Biochemist: The target is a DUF6916 domain-containing protein from a Saprospiraceae bacterium, possibly just one domain of it: MNIATFQELVGQEFKVTFSEEHEYMLTLAKVLEGNPIPELELEPYTLEFIGDVDSPVYSQGSFVVNHEKLGDMTLFLIPRQPDKNGIYYDCIVS

The starting nanobody is: QVQLQESGGGLVQAGGSLRLSCAASGNISDIFFMGWYRQAPGKEREFVASIYLSITTKYADSVKGRFTISRDNAKNTVYLQMNSLKPEDTAVYYCAVVMFNIEDPGQVSFYWGQGTQVTVSS

Structure prediction before any mutation:
């Protein structure tokens, strides 16, 4: 899945299943280009998701993430320090 | 720094099997990509197989159906099971690891192993 696919979806909500009873909508806030690694033929990029400030913070892990246009994906989400604006998760894609 | 230790190479007859291992040690939190690359004499290093996030695997067309990559997260070790080996698989096999920085996830670090020789006799 390429970076342009996610760039078109900035501002949209994704449903994340943290556990069987804990599904939350996160907003894709940013798509950040990473440093290419031509030796490995990799072009990593980072997705930043933001969740509601009132939501629990989940530990890092692989979770099912759904978007109506993309269907189900398994993404590794890394929580960042929350602030008054929300709970942040970063996802490195390559 | 991160150190990569490859093992499992050797001499094998065509049609045989080998299992390569690559163990990562040192400051190894946050590895998101582990892969195998190979280089035959006089050729460029080429992609063989990778595992992303312990889930998503990718293979070079020349090895699909014969090679399987897997990862043991508890040991920070990646494996390459190589079946139905052919003489054209003869190469030095290198392990590669990419790590992210939790403070700046767009900034990644990347490391090569020292390589392990695989020789497939006809």
């Amino acid at each position: 899945m390429n970076i342009a696919t996610f760039q078109e979806l900035v501002g949209q909500e994704f449903k994340v299943t943290f556990s069987e009873e804990h599904e939350y909508m996160l907003t894709l806030a940013k798509v950040l280009e990473g440093n290419p690694i031509p030796e490995l033929e990799l072009e990593p990029y980072t997705l930043e998701f933001i969740g509601d400030v009132d939501s629990p913070v989940y530990s890092q892990g692989s979770f099912v993430v759904n978007h109506e246009k993309l269907g189900d994906m398994t993404l590794f989400l890394i929580p960042r320090q929350p602030d008054k604006n929300g709970i942040y998760y970063d996802c490195i894609v390559s | 720094q991160v150190q990569l230790q490859e093992s499992g190479g050797g001499l094998v007859q065509a049609g045989g099997s080998l299992r390569l291992s690559c163990a990562a040690s040192g400051n190894i939190s946050d590895i998101f990509f582990m892969g195998w690359y190979r280089q035959a004499p006089g050729k460029e290093r080429e992609f063989v197989a990778s595992i992303y996030l312990s889930i998503t695997t990718k293979y070079a067309d020349s090895v699909k159906g014969r090679f399987t990559i897997s990862r043991d997260n508890a040991k920070n070790t990646v494996y390459l099971q190589m079946n139905s080996l052919k003489p054209e698989d003869t190469a030095v096999y290198y392990c590669a690891v990419v790590m992210f920085n939790i403070e700046d996830p767009g900034q990644v670090s990347f490391y090569w192993g020292q390589g392990t020789q695989v020789t497939v006799s006809s």

Structural biologist: Every structure and binding effect here is predicted, and none is measured.

Biochemist: Numbering sequentially along each chain, the first trial is F32G+F33V, in the binder's CDR1. What does it do to the strength of the complex?

Structural biologist: The starting design has no reliable placement on the target, so its residues have no assignable contacts. The pair is predicted to weaken the complex, and placement stays uncertain. Losing two rings while adding a flexible glycine may loosen the loop. The start remains the working design.

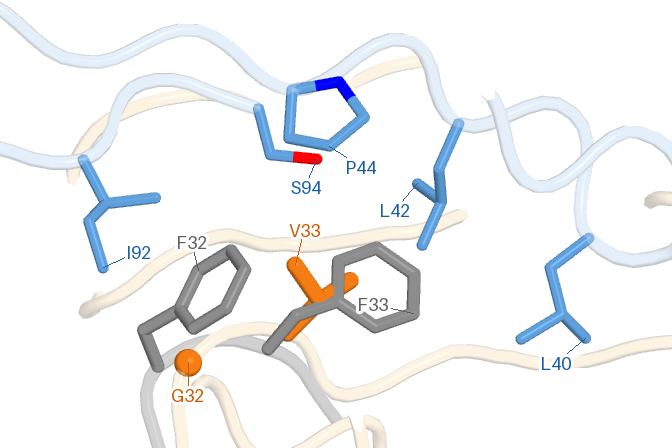
F32G+F33V near target L40, L42, P44, I92 and S94, with old side chains gray, new ones orange and target residues blue. Only one of the repeated predictions is pictured each time, with dashes for its possible hydrogen bonds; the text goes by what most predictions agree on, which may be fewer bonds.

Biochemist: Classify F110W, in CDR3, as affinity-enhancing, affinity-reducing or neutral.

Structural biologist: Affinity-reducing, by prediction. Neither version docks convincingly, so I can only suggest that the larger indole is harder to accommodate than a phenyl ring.

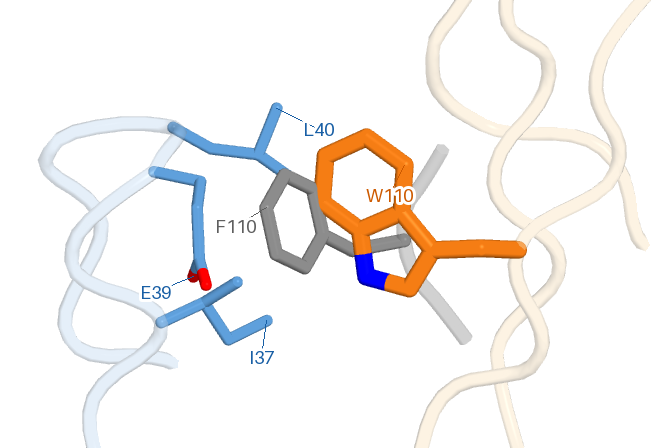
F110W with target I37, E39 and L40.

Biochemist: Is V98S, near the base of CDR3, a weaker or stronger partner?

Structural biologist: Weaker, the modelling suggests, again with no trustworthy contacts. Serine swaps a branched, greasy side chain for a hydroxyl, which could deprive the loop of support.

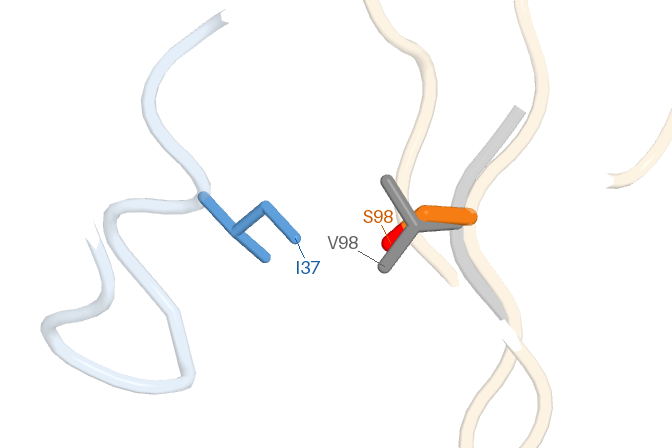
V98S with target I37, the old binder overlaid on the new pose.

Biochemist: Tell me whether F32M+F100M, spanning CDR1 and CDR3, affects binding.

Structural biologist: It seems to: predicted binding weakens, and the pose remains unresolved. Methionine is hydrophobic but lacks a ring's flat, rigid shape. That may matter at either position, and I can't separate them.

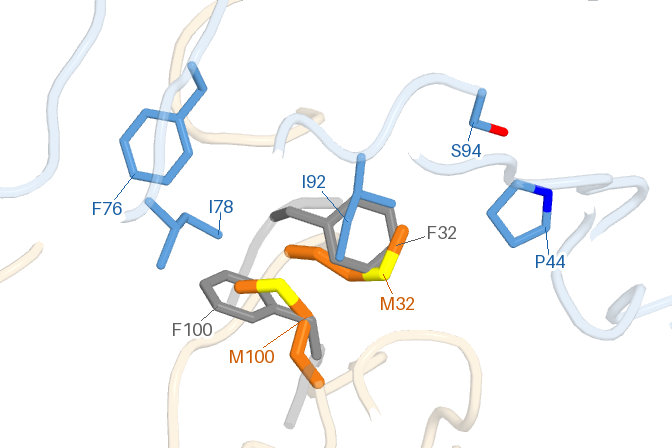
F32M+F100M with target P44, F76, I78, I92 and S94.

Biochemist: What does D30E, in CDR1, do to the complex?

Structural biologist: Nothing notable to its computed strength. The glutamate, carrying the same charge on a longer arm, does form a hydrogen bond to target Q60. Such a bond may offer little over bonding to water, and D30 stays.

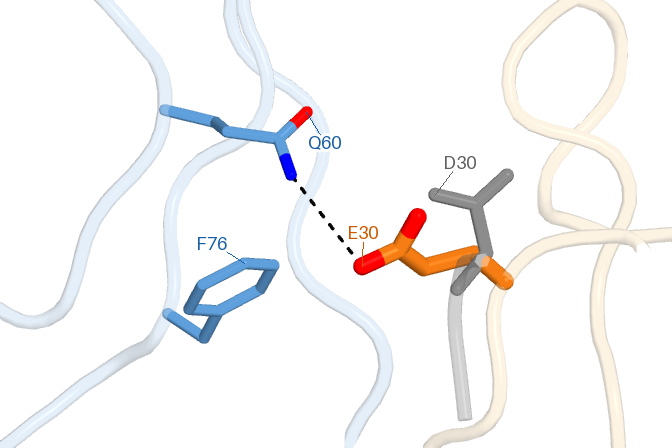
D30E with target Q60 and F76.

Biochemist: How would you classify V98Y+F100V, both in CDR3?

Structural biologist: As affinity-reducing in the predictions, with no dependable pose. It adds a ring at 98 and removes one at 100. Crowding at the first or lost surface at the second could be responsible.

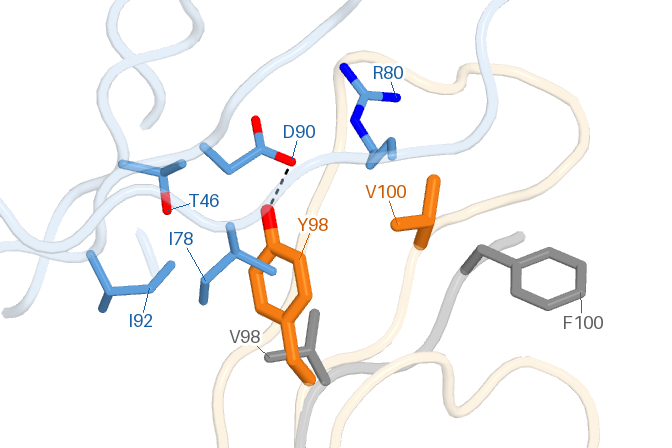
V98Y+F100V with target T46, I78, R80, D90 and I92, the old binder overlaid on the new pose.

Biochemist: Does F32L+G106A, in CDR1 and CDR3, make a weaker or stronger partner?

Structural biologist: Neither, as modelled. Leucine keeps position 32 hydrophobic, and alanine adds just a methyl at 106. These may be mild changes, or their effects may cancel. The binder still finds no definite site.

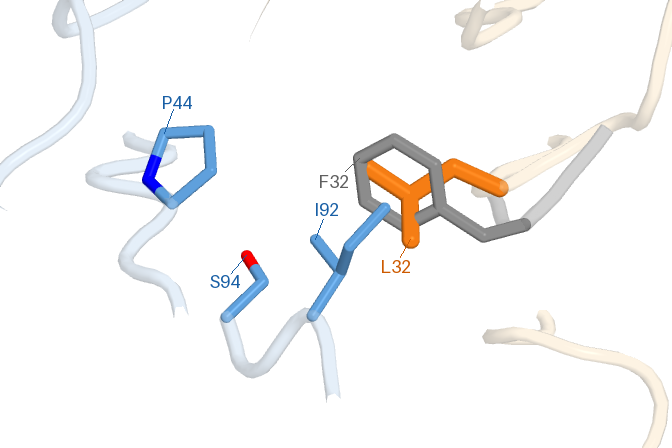
F32L with target P44, I92 and S94.

Biochemist: Does P105M, in CDR3, affect binding?

Structural biologist: It doesn't appear to in the prediction. Replacing proline frees the backbone and adds a longer nonpolar chain, but neither change settles the pose.

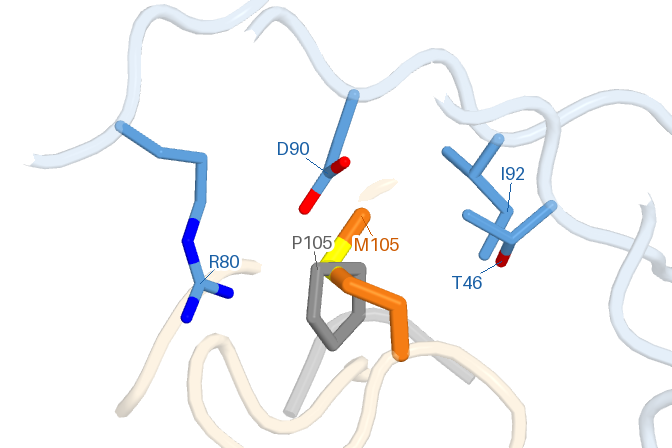
P105M with target T46, R80, D90 and I92.

Biochemist: What does I102M+G106N, in the same loop, do to the complex's strength?

Structural biologist: Nothing notable is predicted. Position 102 stays nonpolar while 106 gains an amide. Without a credible pose, there are no contacts to interpret.

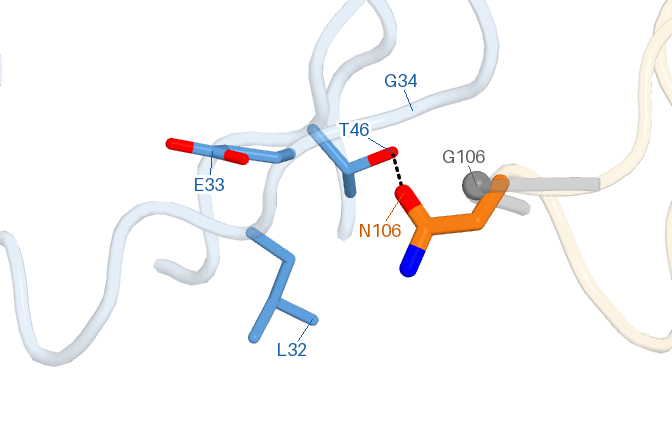
G106N with target L32, E33, G34 and T46.

Biochemist: Classify F32Y, back in CDR1.

Structural biologist: Neutral for predicted affinity, with docking still uncertain. Tyrosine keeps the ring and adds only a hydroxyl, so the loop probably behaves much as before.

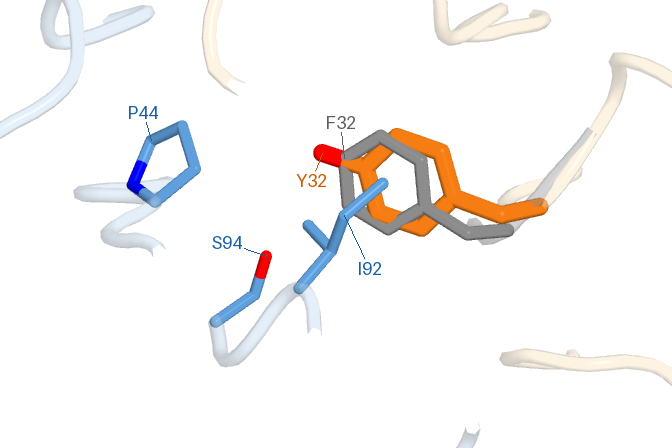
F32Y with target P44, I92 and S94.

Biochemist: Is F100V alone a weaker or stronger partner?

Structural biologist: Apparently neither, in a model that remains poorly placed. This points to V98Y as the likelier liability in the earlier pair, although the two could interact.

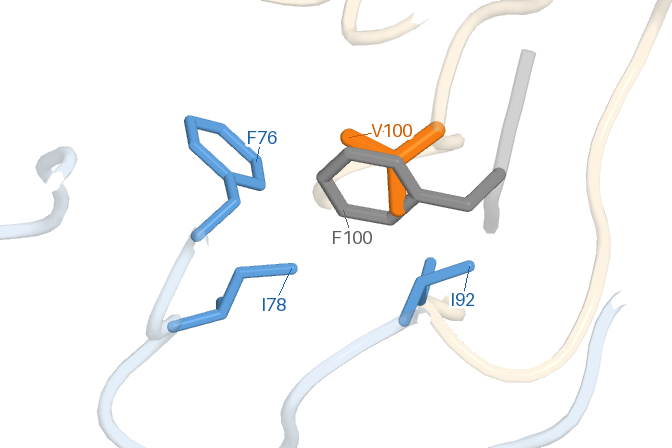
F100V with target F76, I78 and I92.

Biochemist: Tell me whether I102T+V108A, both in CDR3, affects binding.

Structural biologist: It seems to: computed binding weakens. Both substitutions remove hydrophobic bulk, which might otherwise support the loop or meet the target. No reliable pose tells us which, or which substitution matters.

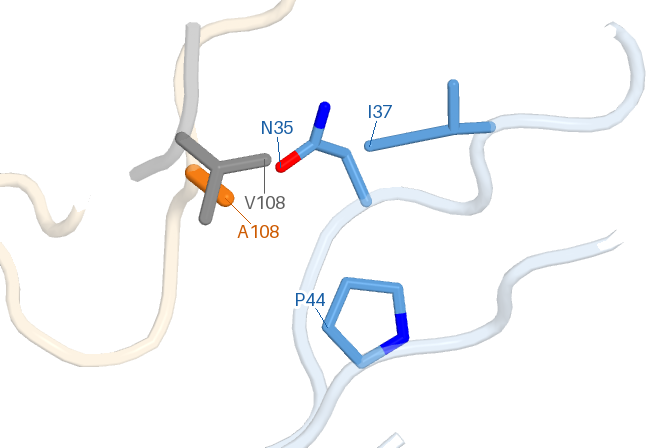
V108A with target N35, I37 and P44.

Biochemist: What does V98G do to the strength of the complex?

Structural biologist: It is predicted to weaken it, leaving the pose undefined. Serine, glycine and, within a pair, tyrosine all fare worse here. I infer that this position suits a compact hydrophobic side chain.

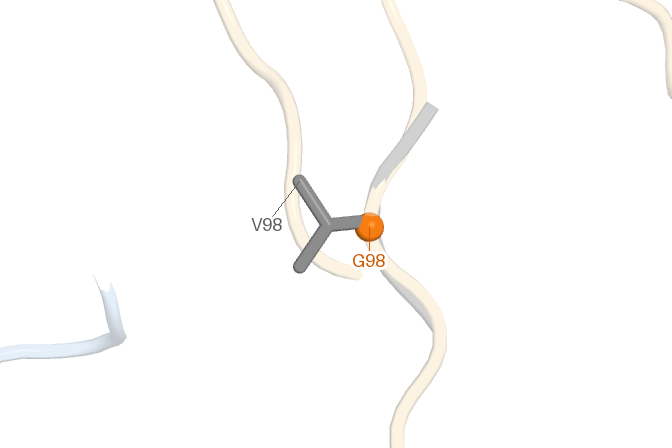
V98G, the old binder overlaid on the new pose, with no target residue close enough to draw.

Biochemist: How do you classify L53M, in CDR2?

Structural biologist: Neutral, according to the modelling. The side chains are similar in size and greasiness, and the exchange brings no clearer placement. The working design is still the starting sequence.

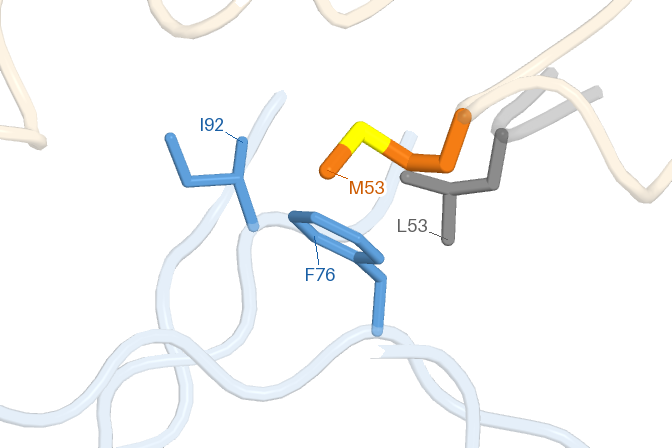
L53M with target F76 and I92.

Biochemist: Is F32N a weaker or stronger partner?

Structural biologist: Much stronger, the prediction says, and it becomes the working design. The binder now has a definable interface, yet its N32 makes no consistent contact with the target, so the effect is probably indirect. A small polar amide may favor a CDR1 shape that presents the neighboring I31 and F33 well. Merely removing the ring seems insufficient, since glycine, leucine and methionine bring no gain here, though each comes paired with another substitution.

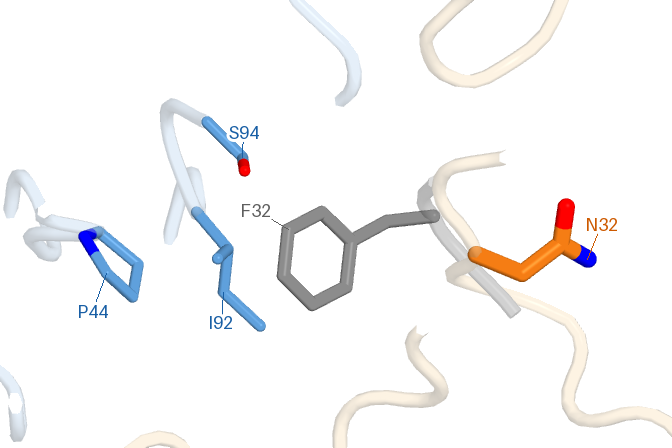
F32N with target P44, I92 and S94.

Biochemist: Does Y52D+T57I, in CDR2, affect binding?

Structural biologist: Binder Y52 hydrogen-bonds to the backbone of target I92 and rests against I92, V93 and S94, while binder T57 has no lasting contact. Predicted binding weakens, so the pair is dropped.

D52 touches only target S94, bonding to its backbone, and I57 stays unengaged. Binder S54 gains contact with target L75 and a hydrogen bond to the F76 backbone, but binder I31 loses target F76 and I78. The new polar bonds probably can't repay the lost hydrophobic packing, though the two substitutions aren't separated.

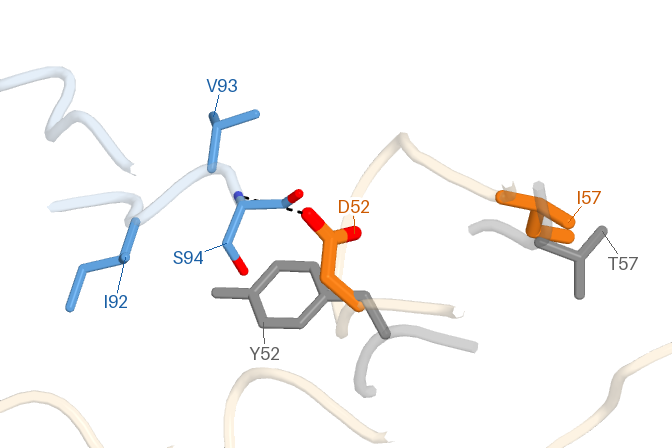
Y52D+T57I with target I92, V93 and S94.

Biochemist: What does S54N+G106R, in CDR2 and CDR3, do to the complex?

Structural biologist: Binder S54 has no persistent contact, and G106 uses its backbone to hydrogen-bond to target N35. The pair strengthens the modelled complex and joins F32N in the working design.

N54 still makes no regular contact, and R106 keeps the same backbone bond, so the contacts don't explain the gain. Arginine might suit this acidic target or restrain the loop, but no salt bridge appears, and neither substitution can take the credit alone.

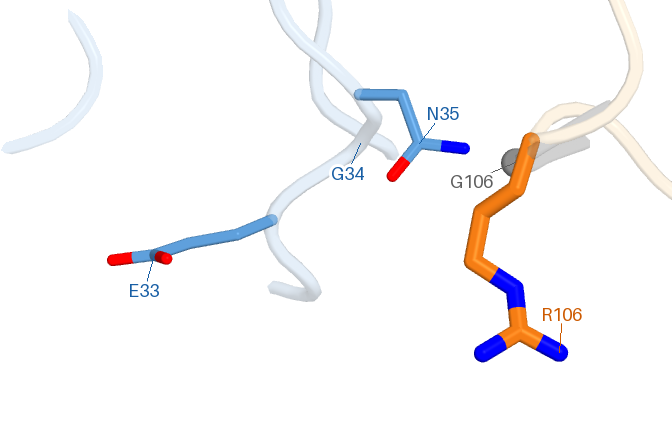
G106R with target E33, G34 and N35.

Biochemist: Classify F33L, in CDR1.

Structural biologist: Binder F33 lies against target L42. The substitution is predicted to be affinity-enhancing, and the working design takes it on.

Leucine keeps L42 and also reaches target S94. Binder V98 shifts from target I37 to L42, while binder A96 loses target L40. The smaller, still hydrophobic side chain probably lets the surfaces settle more snugly around L42.

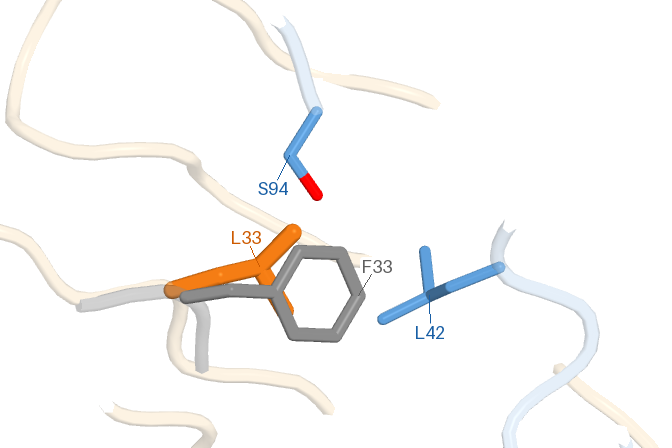
F33L with target L42 and S94.

Biochemist: Is Y52R, in CDR2, a weaker or stronger partner?

Structural biologist: Binder Y52 now sits against target I92 and S94, still bonded to the I92 backbone. The variant is predicted to be far weaker, and the tyrosine stays.

Arginine retains both the bond and the contact with I92, but loses S94. Binder L33 also comes away from target L42 and S94, although binder K58 gains a hydrogen bond to the S94 backbone. Together with the aspartate variant, this suggests that hydrogen bonding isn't enough at 52: the flat, uncharged ring probably helps seat its neighbors.

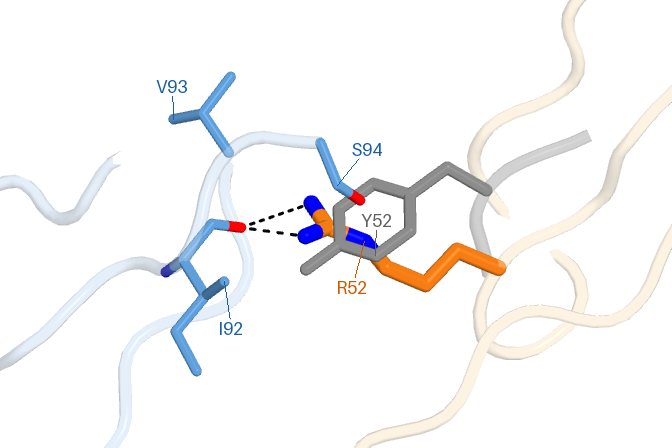
Y52R with target I92, V93 and S94.

Biochemist: Which design is best overall?

Structural biologist: F32N+F33L+S54N+G106R, predicted to bind far better than the start, with moderate confidence in its interface: QVQLQESGGGLVQAGGSLRLSCAASGNISDINLMGWYRQAPGKEREFVASIYLNITTKYADSVKGRFTISRDNAKNTVYLQMNSLKPEDTAVYYCAVVMFNIEDPRQVSFYWGQGTQVTVSS

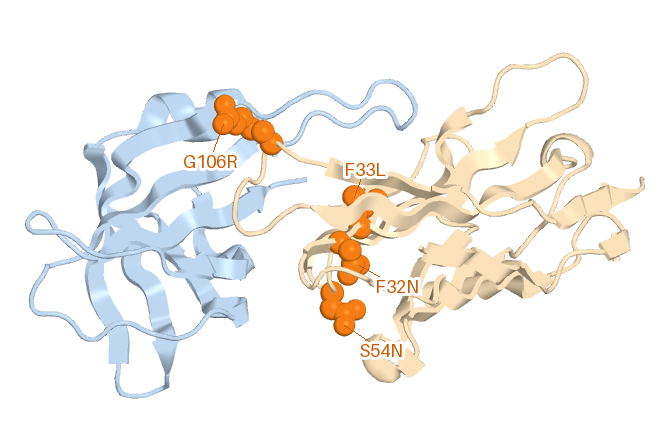
The final complex, with the target pale blue, the binder pale orange and side chains that differ from the start as orange spheres.

Biochemist: What does this target want from a binder?

Structural biologist: The predictions favor hydrophobic coverage of two neighboring areas. One lies mainly on target strands: binder I31, L53, I55 and I102 between them cover T74, F76 and I78, while I31, Y52, F100 and P105 converge on target I92. The other lies in target loops: binder L33 and V98 meet L42, V108 and F110 meet I37, and F110 joins framework Y37 and W112 against L40.

Hydrogen bonds run from binder Y52 and Y37 to the backbones of target I92 and L40, and from the binder's backbone at 102 and 106 to target R80 and N35. Many of these residues are never varied alone, so their roles rest on the modelled structure.

The clearest predicted preferences are asparagine at 32, leucine at 33, tyrosine at 52 and valine at 98, with N54 and R106 favored as a pair. The predictions argue against charge at 52, tryptophan at 110, a smaller or much bulkier residue at 98, trimming 102 and 108 together, and trading hydrophobic packing for extra hydrogen bonds.